Student: The target is a MerR family transcriptional regulator from Actinomycetes: MRIGALSRETGVSPRLLRYYEEQGLLTSFREEGGHRRYGQDAPVVVRRIRTLLAAGLPTKVIRDVLPCASGSGEVLDACTLGHLRDRLAALEQQLTEIRTARDSLAALVAATEHAEQTAPLAGAA

The starting binder is a nanobody, numbered sequentially: QVQLVESGGGPVEAGGSLRLSCAASGRTLSNYAMAWFRQAPGKEREFLSVLLWRDDFTSIADSVKGRFTMSRDPAKITVYLQMNGLKPEDTAVYYCAAGRLTITWSDESPSSYSDWGQGTQVTVSS

Computed backbone of the complex, before any changes:
């Protein structure tokens, strides 16, 4: 299919589709006459690219895992599990760090509010 | 939520240049798209450009390609729209927008962007 048809089927602009191609994520073929064509599975590949981008995977990682992918694009195959687990672990570590920072700030706010409620009256001077 | 503040608009003569700025705050932008739109009186909001924060990818609408460019300063958490060769037809309110890269996100659709600035007026005189 041509880029316009792929764009309509996926809802992804032709400029972004060319970006995916430039990044090595999406493959096209040149037919006679020089027109760019995409395989019948291109919409599935585009959907998979979008899923991996939404999960926050770096483009380099996406490029490594896409050759492993097969089927409809809804389920990634087993060869991607190592990369997905690494990204998940990194996200879990970040969540832990953020949670710790939030808890520390919450404790400081609570202590400050308590001190205001129990602050000595001006008669201390 | 991402808070966005545009600046740099104003009057300019035809053929002139302006640089719009949009400072972002409130969240880490690593999985966000930032976009510029414009709206002339009585018209629908028009997509101009998008930047993917994660890898500094940009894309420019055909209508302004070659005249407008989009960039960022990650230290200031700011995106820019450089506008050269301005025409009276470019007169509009220019908006900065931010949206998360969800599975259904569409770069040119205003509904894909959850956070919007107040807009900055650009007026190009002949």
């Amino acid at each position: 299919m041509r880029i316009g048809a792929l764009s309509r089927e996926t809802g992804v602009s032709p400029r972004l589709l060319r970006y995916y191609e430039e990044q090595g994520l999406l493959t096209s073929f040149r037919e006679e006459g020089g027109h760019r064509r995409y395989g019948q599975d291109a919409p599935v590949v585009v959907r998979r690219i979008r899923t991996l981008l939404a999960a926050g995977l770096p483009t380099k990682v996406i490029r490594d895992v896409l050759p492993c992918a097969s089927g409809s694009g809804e389920v990634l195959d087993a060869c991607t599990l190592g990369h997905l687990r690494d990204r998940l672990a990194a996200l879990e570590q970040q969540l832990t760090e953020i949670r710790t920072a939030r808890d520390s700030l919450a404790a400081l706010v609570a202590a400050t509010e308590h001190a205001e409620q129990t602050a000595p009256l001006a008669g201390a001077a | 939520q991402v808070q966005l503040v545009e600046s740099g608009g104003g009057p300019v003569e035809a053929g002139g240049s302006l640089r719009l700025s949009c400072a972002a705050s409130g969240r880490t932008l690593s999985n966000y798209a930032m976009a510029w739109f414009r709206q002339a009186p009585g018209k629908e909001r028009e997509f101009l450009s998008v930047l993917l924060w994660r890898d500094d990818f940009t894309s420019i609408a055909d209508s302004v390609k070659g005249r407008f460019t989009m960039s960022r300063d990650p230290a200031k958490i700011t995106v820019y729209l450089q506008m050269n060769g301005l025409k009276p037809e470019d007169t509009a309110v220019y908006y900065c927008a931010a949206g998360r890269l969800t599975i259904t996100w569409s770069d040119e659709s205003p509904s894909s962007y959850s956070d919007w600035g107040q807009g900055t007026q650009v007026t190009v005189s002949s």

All structures and binding outcomes here come from computation, not measurement.

Is the variant with binder substitutions D55→M and T102→Q predicted to bind better?

Tutor: No, predicted worse. In CDR2, D55 hydrogen-bonds to target Y19 and T59. Methionine rests against target Y19 and L53 but forms neither bond, which may explain the decline. Position 102 only grazes the target either way.

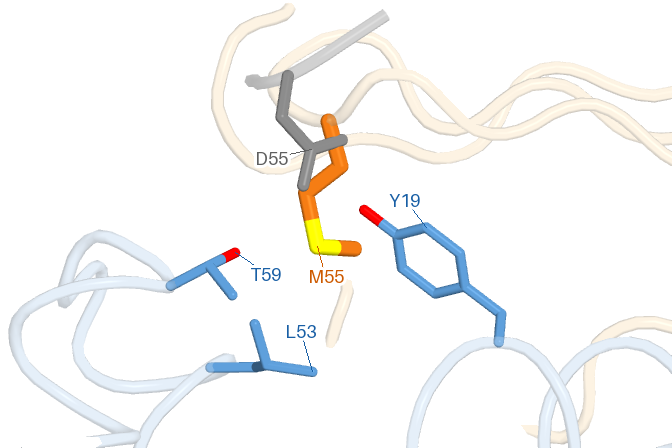
D55→M beside target Y19, L53 and T59, with the old side chain gray, the new one orange and target residues blue. Only one of the repeated predictions is pictured each time, with dashes for its possible hydrogen bonds; only those that persist from model to model count as bonds in the text.

Student: Rate D55→E with F57→P as a change to the starting design.

Tutor: Harmful, most likely. F57 normally lies against target L16 and Y19, and this variant has no reliable pose. Proline removes the aromatic ring and constrains the backbone, while glutamate lengthens the acid's reach; either could hurt.

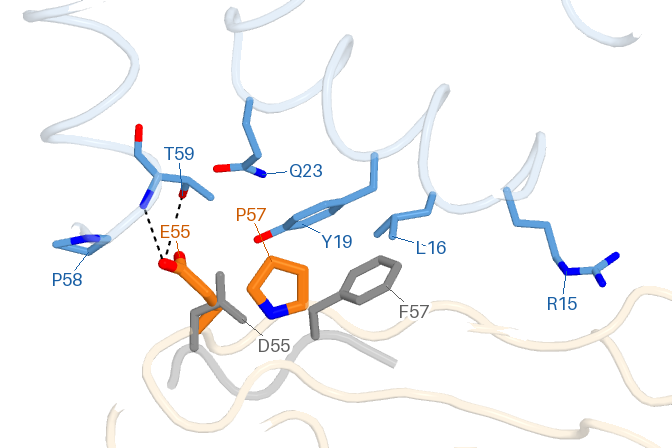
D55→E and F57→P near target L16, Y19 and T59.

Student: What's the binding outcome of I103→V?

Tutor: No meaningful predicted shift, so isoleucine stays. This CDR3 residue loses its contact with target T51 but keeps its backbone hydrogen bond to target R50, suggesting the extra carbon matters little.

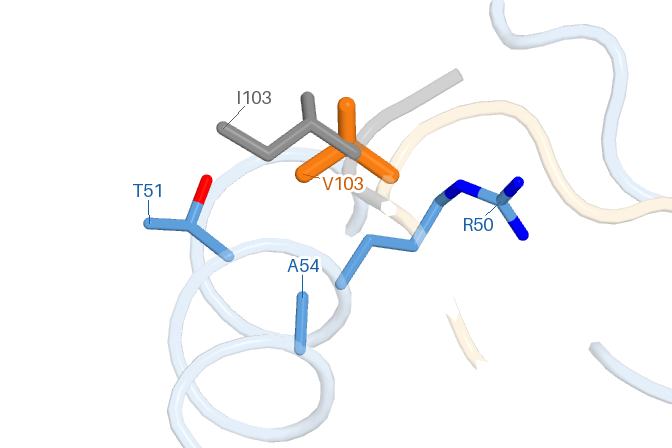
I103→V beside target R50, T51 and A54.

Student: Is R54→W with T102→M predicted to make a better binder?

Tutor: No, predicted worse. R54 hydrogen-bonds to the target backbone at L53 and L57; tryptophan bonds to target Y19 instead. M102 remains peripheral, and binder W105 loses its backbone bond to target R50. The lost bonds plausibly matter, though neither substitution is isolated.

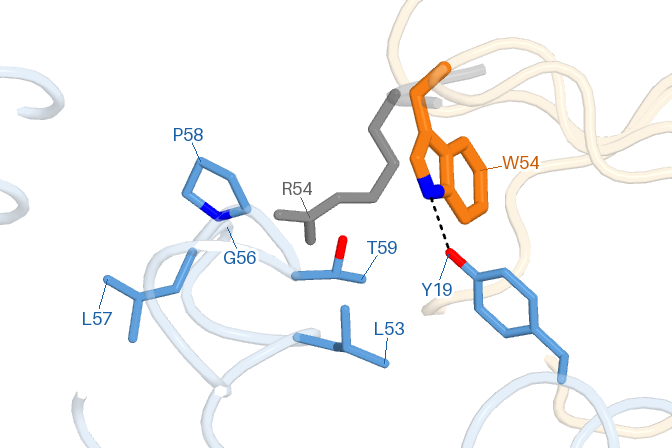
R54→W among target Y19, L53 and L57.

Student: How would you rate R54→Q with F57→T?

Tutor: Very harmful, most likely. The variant cannot be placed confidently, so its contacts are unknown. Threonine may be too small to replace phenylalanine against target L16 and Y19, but arginine is removed at the same time.

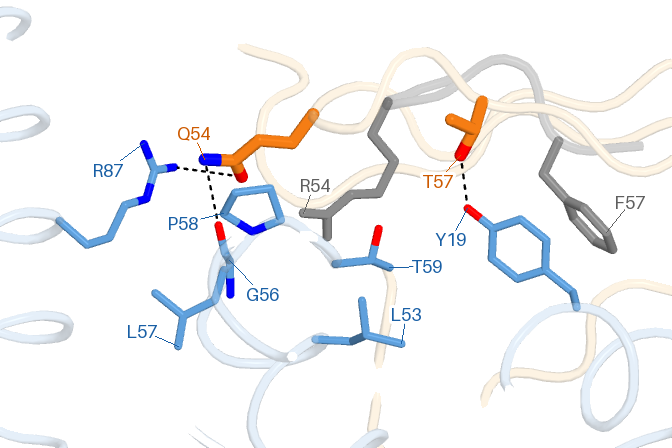
R54→Q and F57→T near target Y19, L53 and T59.

Student: What does D55→Y do to binding?

Tutor: A predicted reduction. No dependable pose emerges, but this lone substitution suggests that compact aspartate suits target Y19 and T59 better than a bulky ring does.

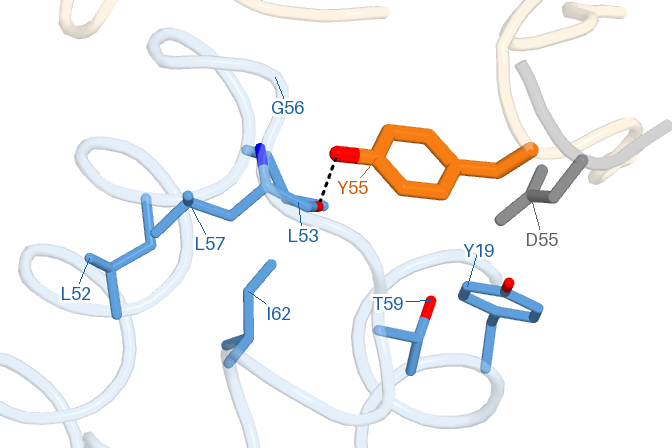
D55→Y near target Y19, L53 and T59.

Student: Is the F57→L and L101→F variant predicted to be better?

Tutor: No, predicted far worse. Its placement is uncertain. Leucine lacks the flat face F57 offers target Y19, while L101, which only brushes target A54, gains bulk. Either could contribute.

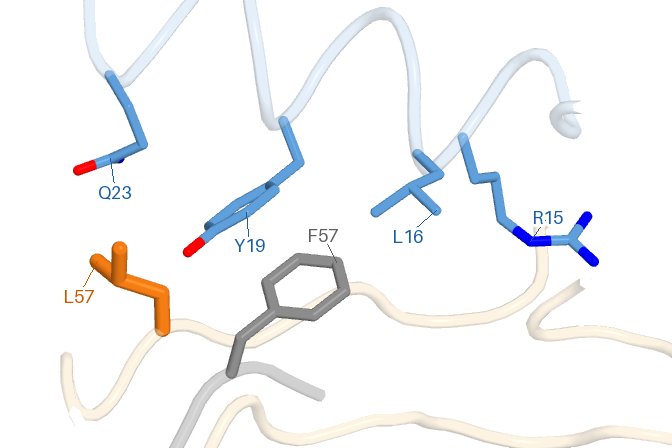
F57→L beside target R15, L16 and Y19.

Student: Rate N31→I for binding.

Tutor: Harmful, most likely. In CDR1, N31 hydrogen-bonds to the backbone of target A54. Isoleucine's side chain cannot, a plausible cause, although the variant's pose is unresolved.

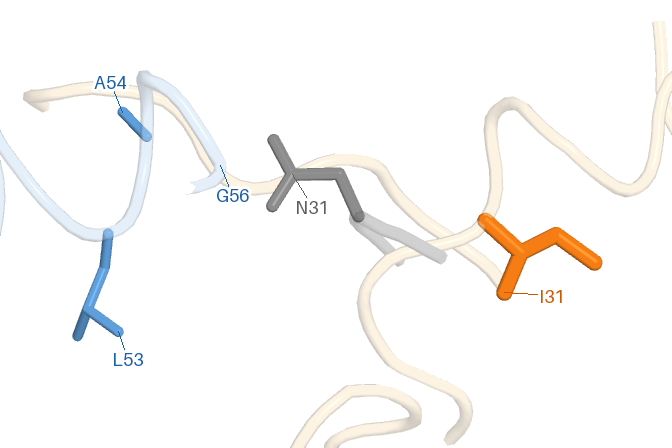
N31→I laid onto the earlier design's pose, near target L53, A54 and G56.

Student: What's the outcome of F57→L alone?

Tutor: A reduction in predicted binding. Again the pose is uncertain, but hydrophobicity alone seems insufficient against target L16 and Y19. The drop is smaller than when L101→F accompanies it, suggesting that substitution adds harm.

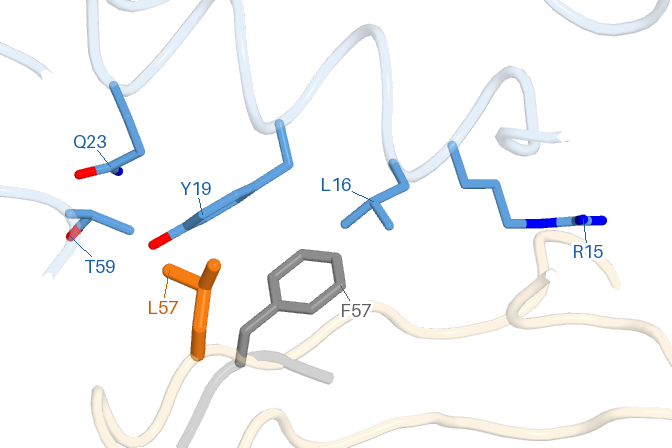
F57→L near target L16, Y19 and Q23.

Student: Is R54→Q with F57→W predicted to beat the starting design?

Tutor: Yes, predicted better, and it becomes the best design so far. Q54 trades arginine's contacts for packing against target P58 and hydrogen bonds to target T59's backbone and side chain. W57 leaves target L16 but spans R15, Y19 and E22, hydrogen-bonding to E22. Its larger ring and NH donor plausibly suit that patch. Since R54→Q fares badly alongside threonine, residue 57 evidently matters, though glutamine's own contribution remains unclear.

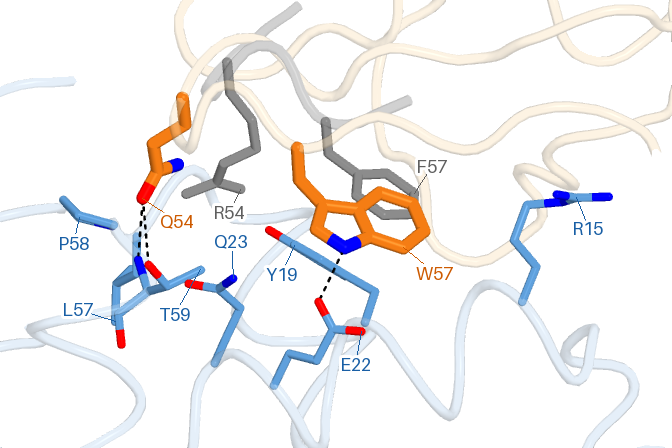
R54→Q and F57→W among target R15, Y19, E22, P58 and T59.

Student: Building on that design, rate Q54→F with D55→S.

Tutor: Very harmful, most likely. Both outgoing residues hydrogen-bond to target T59. Phenylalanine's side chain cannot, and serine may be too short, but there is no trustworthy pose to confirm this.

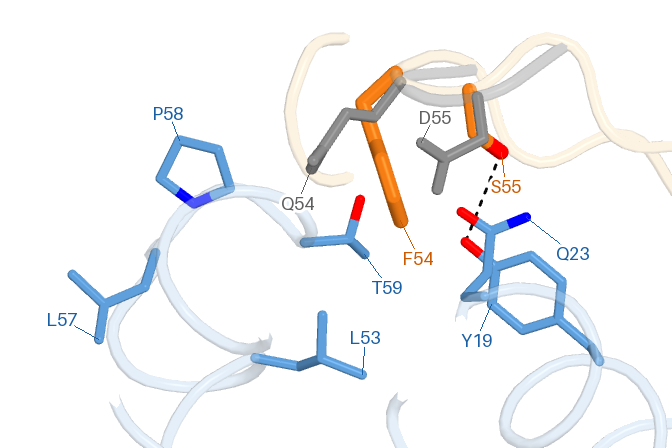
Q54→F and D55→S near target Y19, P58 and T59.

Student: What's the binding outcome of W57→G with D107→E?

Tutor: A predicted reduction. Glycine gives up tryptophan's broad contact and scarcely reaches target Y19. E107 preserves aspartate's interactions with the target: a hydrogen bond to S13, a salt bridge to R15 and packing against L16. The missing ring is therefore the likelier cause.

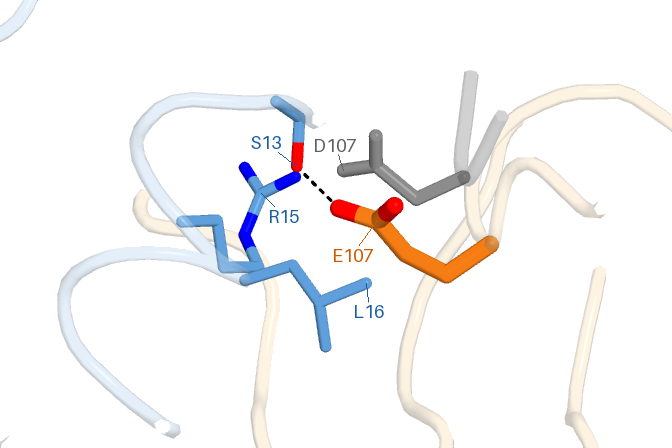
D107→E beside target S13, R15 and L16.

Student: Is the E108→P variant predicted to bind better?

Tutor: No, predicted far worse. The salt bridge to target R15 disappears, and binder I103 and D107 lose contact with target T51 and L16, respectively. Besides removing the charge, proline may distort CDR3.

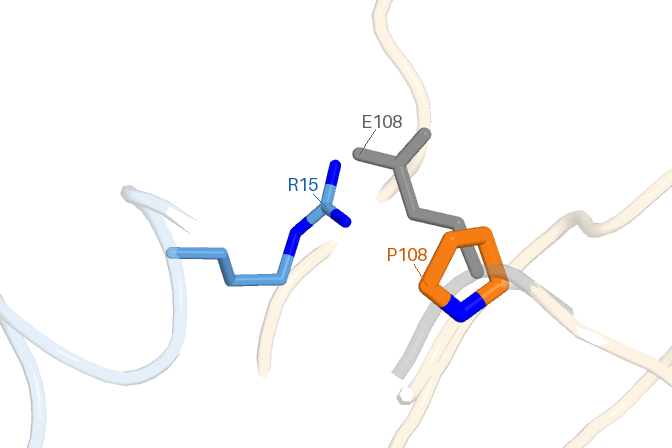
E108→P beside target R15.

Student: How does L52→I rate?

Tutor: Beneficial, most likely, so it joins Q54 and W57 in the best design so far. Both isomers sit against target Y19, and binder N31 loses a hydrogen bond to target L53's backbone. These contacts don't explain the gain.

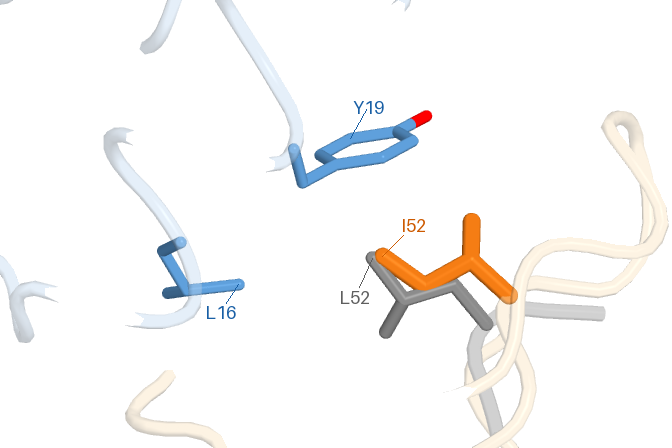
L52→I beside target L16 and Y19.

Student: What's the outcome of adding V50→I and W105→F?

Tutor: A predicted improvement, and both are kept. Position 50 still just grazes target R15. F105 retains tryptophan's packing against target L16 and backbone bond to target R50, so a smaller ring appears sufficient. Binder N31 regains its bond to target L53, while Q54 loses its bond to target T59's side chain. Neither substitution can be credited alone.

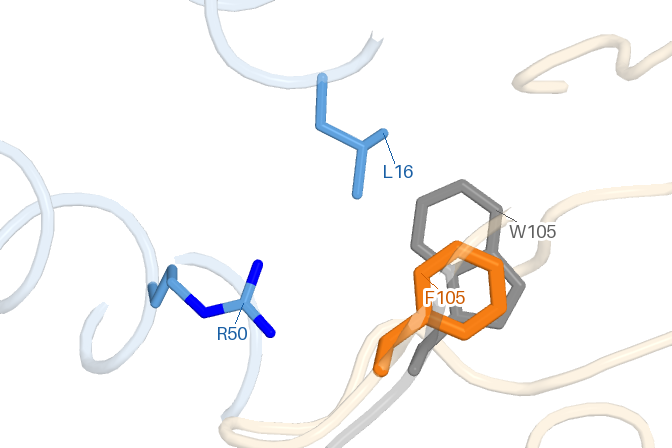
W105→F beside target L16 and R50.

Student: Which design is best overall?

Tutor: The one carrying V50→I, L52→I, R54→Q, F57→W and W105→F, which has a confidently modelled interface and is predicted to bind far better than the start: QVQLVESGGGPVEAGGSLRLSCAASGRTLSNYAMAWFRQAPGKEREFLSILIWQDDWTSIADSVKGRFTMSRDPAKITVYLQMNGLKPEDTAVYYCAAGRLTITFSDESPSSYSDWGQGTQVTVSS

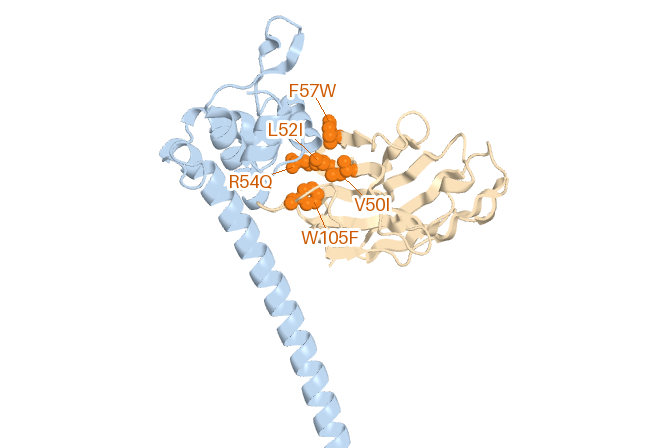
The final complex, with the target pale blue, the binder pale orange and side chains that differ from the start as orange spheres.

Student: What does this target want from a binder?

Tutor: In CDR2, the predictions favor tryptophan at 57 across target R15, Y19 and E22, aspartate at 55 bonding to target Y19 and T59, and isoleucine at 52. Glutamine at 54 works alongside that tryptophan. In CDR1, they favor a hydrogen-bonding side chain at 31 facing the target backbone.

In CDR3, they favor acids at 107 and 108 around target R15, an aromatic ring at 105 against target L16, and backbone bonds from 103 and 105 to target R50.

They argue against shrinking 57, making 55 bulky, making 31 hydrophobic or putting proline at 108, and, less certainly, against aromatic rings at 54 and 101.